Student: The target is an mRNA interferase from Actinomycetes. Which part of it does this antibody Fv face?

Target: MSQSRLAPWQVWLVDFGNPVGHEEGGVRPAVVVGSTAHCRFPIGMAIVVPLTSRDRGLEHHVRIDSPASGLARPSWARTEDLTAVSTERFRRQQPLGTASSDEIARLSEWLREMVAFTP

Starting design: VH: QVQLVESGGGVVRPGRSLRLSCAASGFTFSKSKMNWVRQAPGKGLEWVAYIESSGNTKYYRDSVKGRFTISRDDSKNTLYLQMNSLRTEDTAVYYCARILEIKDDDGDVSWVIAVWGLGTTVTVSS VL: DIVMTQSPLSLSVTPGEPASISCRSSQSLVDLFGYIDLDWYLQKPGHSPQLLIYLASRRFSGVPDRFSGSGSGTEYTLKISRVEAEDVGVYYCMQGNQYPYTFGQGTKLEIK

Modelled complex:
């Protein structure tokens, strides 16, 4: 059994399957945004943000373009599409790469806007 | 208009160092991703190094990693390649090159190495 | 590293006649979004390289429509429908699918 250690900010190739409604579907890269604690849960799940190659000019679509990410073209993380998936949907045994510190900072900023914290 | 001009090439013995410069004009250098690409005499093109617009991320071909350092000075619109421990196989014309982003009608973006400098010659011989 | 193999390595063409240059990659150049990360360059004698075709088939700005690119997977072709004197030089394919970016060996085009 291949057990690649899941960690925050890794970029993985993910099969999102057939969409329902306005969901993004198909095989696309995604950034793991689940915490270290969530990544370590022995439940086979990951919290991810899917990437698109299309620049729509929206501030909450966070650009991922560092060489360490393993992406061959500029890509945008659609933070409003944050979702949980089974790690069985991962199409590789290793991550493609990892987001850079600047990309992580921008992702973190916008994810705070997408999740209802505090009262 | 848009121009990249390399300098700093020369003839040196193996084990010595050279620093190449690339003066940029006609575009916003501080927002541009930059590369060095080289061409040995009578041979094809070979990518050498990459630097992000912020200067924080750098990438090198394996054969130069640990010996070459790419850097930038945005206040002078200048890209650099510090070449240490030079070997005869580093003999080449060195080009600096700018990545352009091309956005199609559907909004999809791709990178192309589209703007090349004039080149500067480095010869490493005993 | 992705190996790029060009053929022929040399080509002599009568002005006005077509030319075709092949490029083969050691693995698919189709990226994660379905685009083909294959570019073509021309290096004229005494000059630096200039981009002709990107994404396998798209002409870069200012490139004459006699240049066209095609292919998919691991097999790619650059065609010149009617060779002109200014087309003389060395043609390179390059993959941008993964680092390190790699070039073919080059194809020298000459006029008979």
């Amino acid at each position: 059994m291949s057990q690649s250690r899941l960690a925050p900010w890794q970029v993985w190739l993910v099969d999102f399957g057939n969409p329902v409604g306005h969901e993004e579907g198909g095989v696309r890269p995604a950034v793991v945004v689940g915490s270290t604690a969530h990544c370590r849960f022995p439940i086979g799940m990951a919290i991810v943000v899917p990437l698109t190659s299309r620049d729509r000019g929206l501030e909450h679509h966070v650009r991922i373009d560092s060489p360490a990410s393993g992406l061959a073209r500029p890509s945008w993380a659609r933070t409003e599409d944050l979702t949980a998936v089974s790690t069985e949907r991962f199409r590789r045994q290793q991550p493609l790469g990892t987001a850079s510190s600047d990309e992580i900072a921008r992702l973190s900023e916008w994810l705070r806007e997408m999740v209802a914290f505090t009262p | 208009q848009v121009q990249l001009v390399e300098s700093g090439g020369g003839v040196v013995r193996p084990g010595r160092s050279l620093r190449l410069s690339c003066a940029a004009s006609g575009f916003t250098f501080s927002k541009s991703k930059m590369n060095w690409v080289r061409q040995a005499p009578g041979k094809g093109l070979e990518w050498v190094a990459y630097i992000e617009s912020s200067g924080n991320t750098k990438y090198y071909r394996d054969s130069v990693k640990g010996r070459f350092t790419i850097s930038r000075d945005d206040s002078k619109n200048t890209l650099y390649l510090q070449m240490n421990s030079l070997r005869t196989e580093d003999t080449a014309v060195y080009y600096c090159a700018r990545i352009l982003e091309i956005k199609d009608d559907d909004g999809d973006v791709s990178w192309v190495i589209a703007v090349w400098g004039l080149g500067t010659t480095v010869t490493v011989s005993s | 590293d992705i190996v790029m193999t060009q053929s022929p390595l040399s080509l002599s063409v009568t002005p006005g006649e077509p030319a075709s240059i092949s490029c083969r990659s050691s693995q698919s150049l189709v990226d994660l979004f379905g685009y083909i990360d294959l570019d073509w360059y021309l290096q004229k004698p005494g000059h630096s390289p200039q981009l002709l075709i990107y994404l396998a088939s798209r002409r870069f700005s200012g490139v004459p429509d006699r240049f066209s690119g095609s292919g998919s997977g691991t097999e790619y072709t650059l065609k010149i429908s009617r060779v002109e004197a200014e087309d003389v030089g060395v043609y390179y394919c390059m993959q941008g699918n993964q680092y390190p970016y790699t070039f073919g060996q080059g194809t020298k085009l000459e006029i008979k």

Tutor: The site is mostly strands and loops, taking in target residues Leu51 to Asp55, much of Arg63 to Trp76, and a patch around Pro29. Antibody residues carry H: or L: for the heavy or light chain, numbered sequentially along each, while target residues have no prefix. All structures and outcomes here are computed, and none is confirmed by experiment.

Student: What does L: glycine 96 to alanine do?

Tutor: This mutant scores above the start and becomes the parent sequence, the one that further swaps build on. L:Gly96, in CDR-L3, only grazes Ala72, and alanine has no stable contact with the target, so the contacts don't explain the gain.

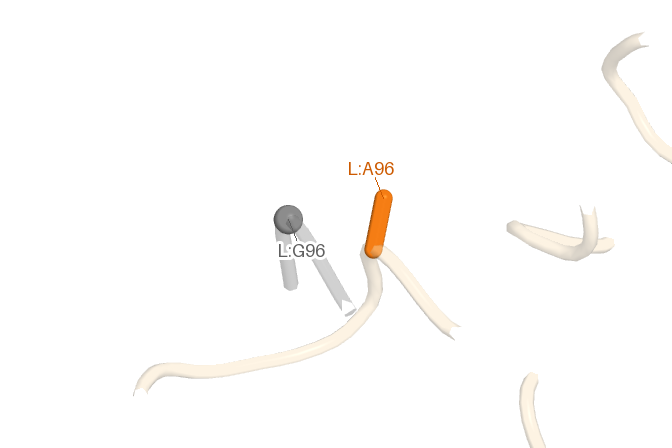
L: glycine 96 to alanine, old side chain gray and new orange, with no target residue (blue in the close-ups) near enough to draw. Each close-up shows one of several predicted models, with close polar atoms joined by dashes; the text goes by what most predictions agree on, which may be fewer bonds.

Student: And H: valine 109 to tyrosine?

Tutor: That is a large predicted loss. H:Val109, in CDR-H3, hydrogen-bonds through its backbone to Ser53 and Arg73 and rests against Pro74 and Trp76. The mutant cannot be placed reliably on the target, perhaps because a bulky ring disturbs this close fit.

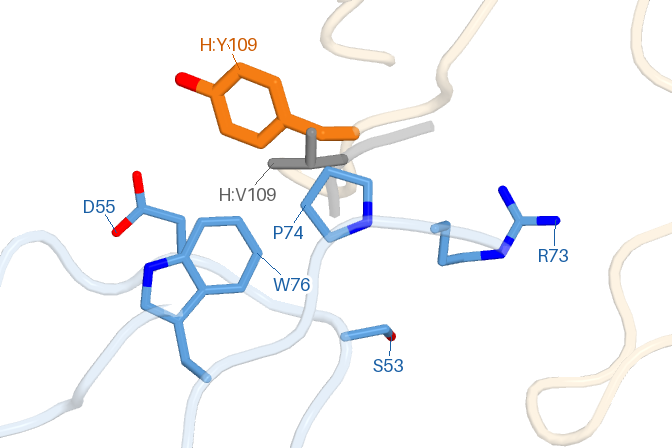
H: valine 109 to tyrosine, with target Ser53, Arg73, Pro74 and Trp76.

Student: What about H: glutamate 101 to threonine?

Tutor: The modelled interaction gets much weaker. H:Glu101, also in CDR-H3, forms a salt bridge with Arg63. Threonine is short and neutral, so losing that pairing is the likely cause, though the mutant's structure is too uncertain to show it.

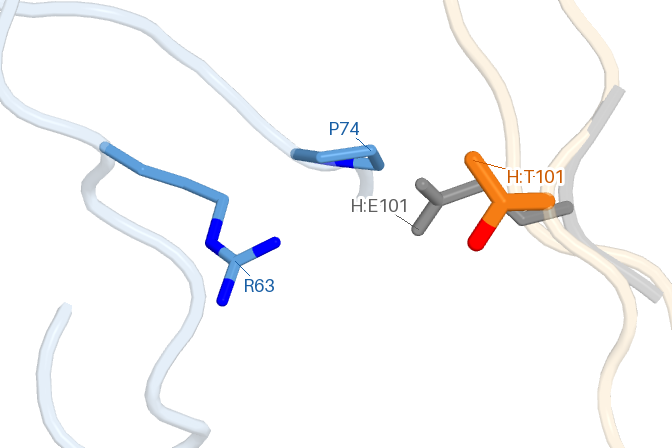
H: glutamate 101 to threonine, with target Arg63 and Pro74.

Student: How does L: aspartate 37 to asparagine fare?

Tutor: It scores about level with the parent sequence and isn't kept. This CDR-L1 residue goes from brushing Arg73 to brushing Ala72. Elsewhere L:Leu32 meets target Leu96 and L:Tyr99 meets Pro67, to no evident benefit.

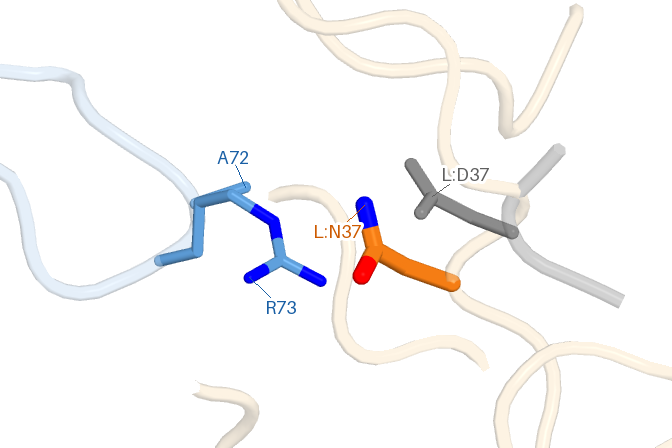
L: aspartate 37 to asparagine, with target Ala72 and Arg73.

Student: And H: aspartate 108 to asparagine?

Tutor: This swap is predicted to boost binding, and it joins the parent sequence. H:Asp108, in CDR-H3, has a hydrogen bond to Ser53, plus packing and a salt bridge with Arg54. Asparagine keeps just the hydrogen bond, while L:Leu32 picks up target Leu96. The charge seems dispensable, but the contacts leave it unclear why removing it helps.

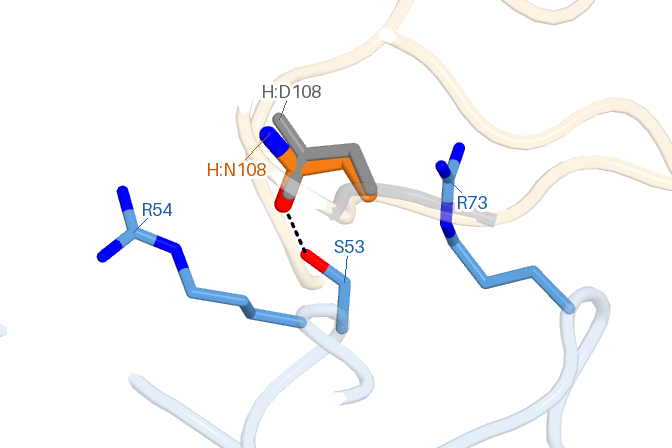
H: aspartate 108 to asparagine, with target Ser53, Arg54 and Arg73.

Student: What happens with H: threonine 57 to methionine?

Tutor: It comes out behind in the prediction. Either side chain lies against Pro67 from CDR-H2, and the mutant even adds a salt bridge from H:Lys33 to Asp65 and contact between H:Tyr50 and Pro67. None of that accounts for the loss.

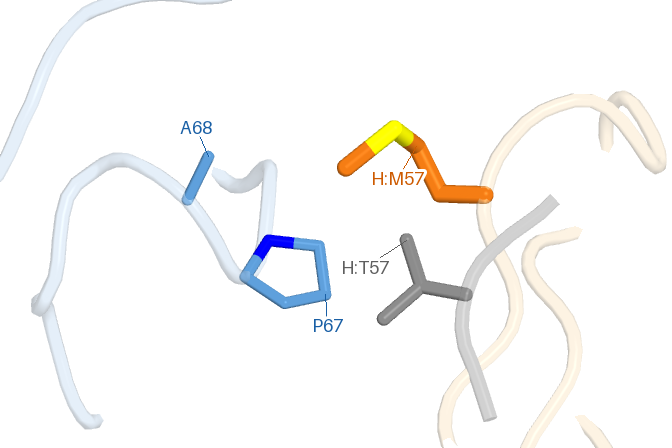
H: threonine 57 to methionine, with target Pro67 and Ala68.

Student: And L: phenylalanine 33 to arginine?

Tutor: That scores far below the parent sequence. L:Phe33, in CDR-L1, nestles among Pro29, Leu51, Thr52, Ser53, Arg73 and Ser75. With arginine, no dependable arrangement emerges. It probably fits this surface poorly, and it would bring a positive charge close to Arg73.

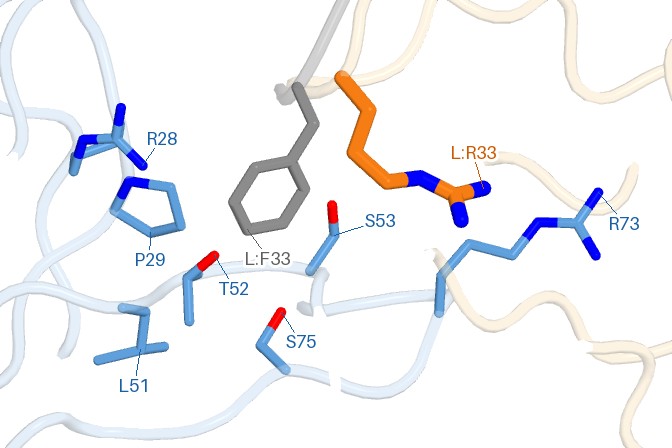
L: phenylalanine 33 to arginine, with target Pro29, Leu51, Arg73 and Ser75.

Student: What does H: valine 109 to phenylalanine do?

Tutor: It is predicted to diminish binding sharply. Valine's backbone bonds and its fit against Pro74 and Trp76 again give way to an uncertain complex. Phenylalanine lacks tyrosine's hydroxyl, which suggests that the ring itself is the trouble.

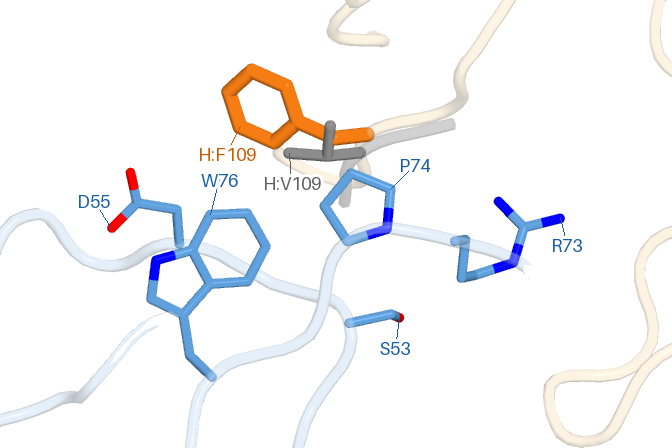
H: valine 109 to phenylalanine, with target Ser53, Arg73, Pro74 and Trp76.

Student: How about L: leucine 32 to glycine?

Tutor: The modelled interaction gets much stronger, and this mutant is now the parent sequence. L:Leu32, in CDR-L1, presses on target Leu13, Pro29 and Leu96, whereas glycine only skims Leu13, Val27, Arg28 and Pro29. Next door, L:Phe33 gains contact with Arg28. Less bulk or a more flexible backbone may let that ring settle better.

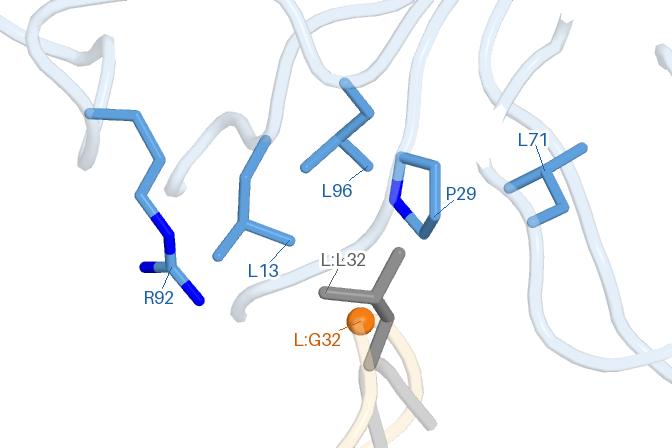
L: leucine 32 to glycine, with target Leu13, Pro29 and Leu96.

Student: What does H: valine 109 to tyrosine do in this background?

Tutor: It is a predicted loss, though milder than before. Tyrosine keeps valine's contacts and also leans on Asp55, but H:Lys103 and H:Gly107 lose their hydrogen bonds to the Asp55 backbone. L:Phe33 leaves Arg28, and H:Glu52 and H:Glu101 come near the similarly charged Asp65. The ring seems to fit at its neighbours' expense.

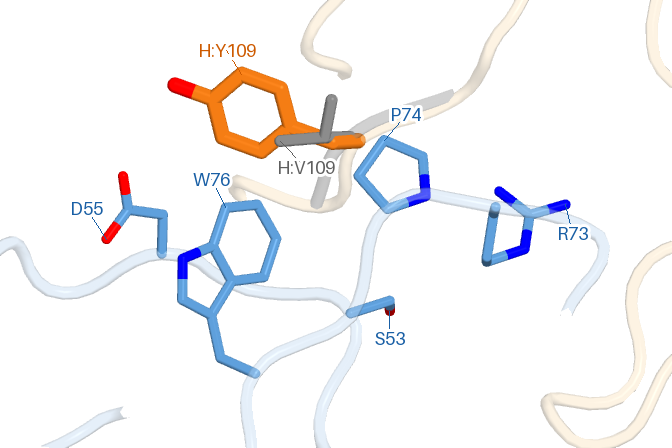
H: valine 109 to tyrosine, with target Ser53, Asp55, Pro74 and Trp76.

Student: And L: asparagine 97 to leucine?

Tutor: The prediction hardly moves, so asparagine stays. Polar or hydrophobic, this CDR-L3 residue makes only glancing contact with Ala72.

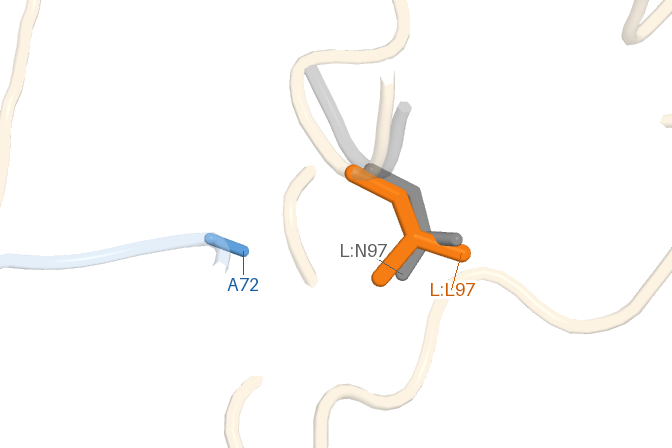
L: asparagine 97 to leucine, with target Ala72.

Student: What about L: aspartate 37 to asparagine on the current parent sequence?

Tutor: Again it comes out even and is left aside. Aspartate lies at the edge of Ala72, and asparagine at the edge of Arg73 as well, while L:Asp31 gains contact with Ala72. Charge at this fringe position appears to matter little.

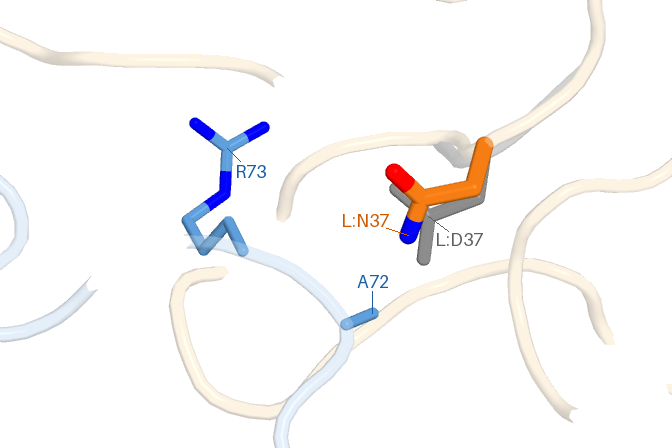
L: aspartate 37 to asparagine, with target Ala72 and Arg73.

Student: And L: alanine 96 to glycine, which reverses the earlier swap?

Tutor: The modelled interaction is essentially unchanged, and alanine remains. Both residues just brush Ala72, which L:Asp31 also meets in the mutant. Alanine's earlier advantage may depend on the surrounding sequence.

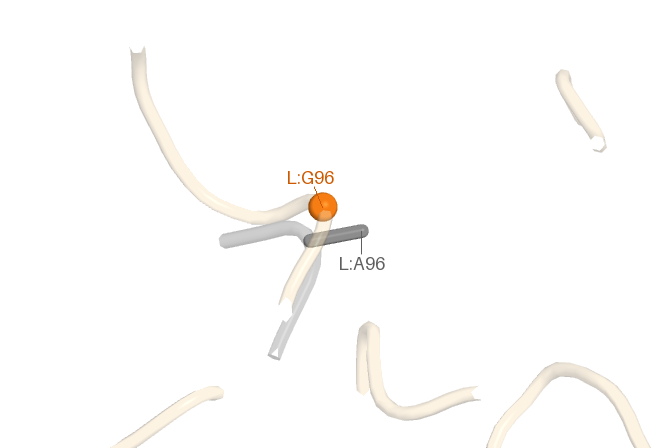
L: alanine 96 to glycine, with no target residue near enough to draw.

Student: How does L: phenylalanine 33 to leucine fare?

Tutor: It falls far behind in the prediction. Leucine still reaches Pro29, Thr52, Ser53 and Arg73, but loses Arg28, Leu51 and Ser75, and H:Glu52 approaches Asp65. Being hydrophobic is apparently not enough, as this surface seems to need the breadth of a ring.

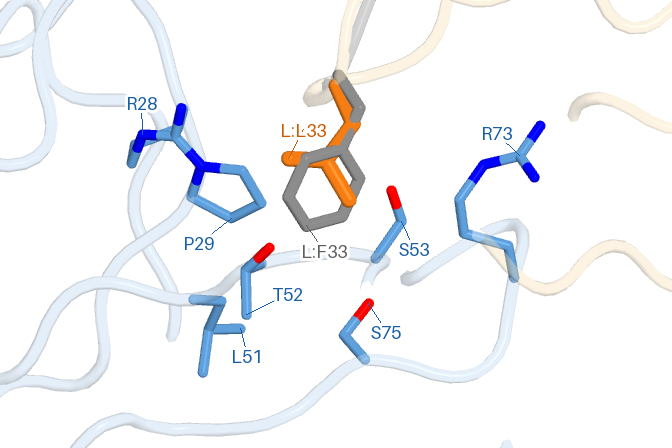
L: phenylalanine 33 to leucine, with target Arg28, Pro29, Leu51, Arg73 and Ser75.

Student: And L: aspartate 31 to asparagine?

Tutor: The predicted loss is large. L:Asp31, in CDR-L1, forms a salt bridge with Arg73, which asparagine scarcely contacts. L:Phe33 also comes away from Arg28 and Arg73, and H:Glu52 nears Asp65. Since the swap changes shape so little, the charge probably holds this region together.

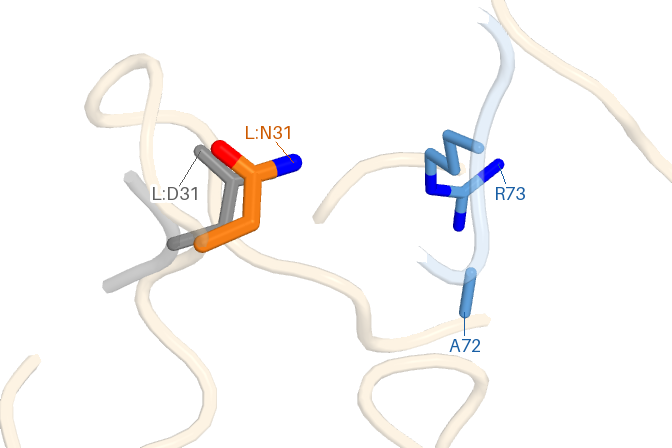
L: aspartate 31 to asparagine, with target Ala72 and Arg73.

Student: Which design ranks highest overall?

Tutor: The one combining L: glycine 96 to alanine, H: aspartate 108 to asparagine and L: leucine 32 to glycine. It scores far above the start, and its interface is predicted with confidence.

Its sequence is: VH: QVQLVESGGGVVRPGRSLRLSCAASGFTFSKSKMNWVRQAPGKGLEWVAYIESSGNTKYYRDSVKGRFTISRDDSKNTLYLQMNSLRTEDTAVYYCARILEIKDDDGNVSWVIAVWGLGTTVTVSS VL: DIVMTQSPLSLSVTPGEPASISCRSSQSLVDGFGYIDLDWYLQKPGHSPQLLIYLASRRFSGVPDRFSGSGSGTEYTLKISRVEAEDVGVYYCMQANQYPYTFGQGTKLEIK

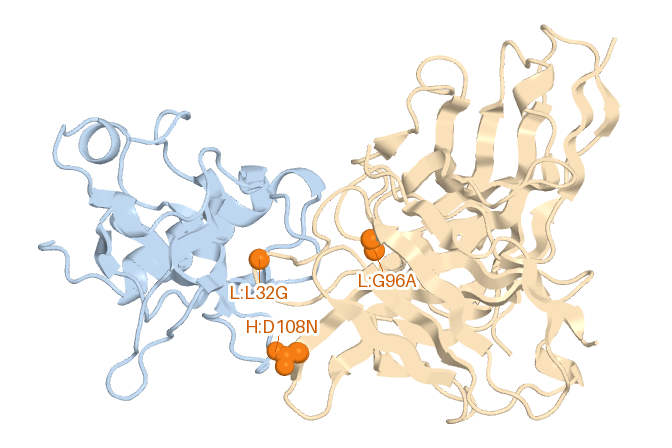
The whole final complex, with the target pale blue, the binder pale orange and side chains that differ from the start as orange spheres.

Student: So what does this target want from a binder?

Tutor: The predictions favor acidic partners for Arg73 and Arg63, supplied by L:Asp31 and H:Glu101, a broad aromatic ring at L:Phe33, and compact H:Val109, whose backbone pairs with that of Ser53. H:Trp111 and L:Tyr35 also lie against Arg73, though no swap tests them. Beside these anchors, tiny L:Gly32 is preferred to leucine and neutral H:Asn108 to aspartate, even though each gives up direct contact.

The predictions argue against neutralizing L:Asp31 or H:Glu101, trading L:Phe33 for leucine or arginine, replacing H:Val109 with a ring, or lengthening H:Thr57 to methionine.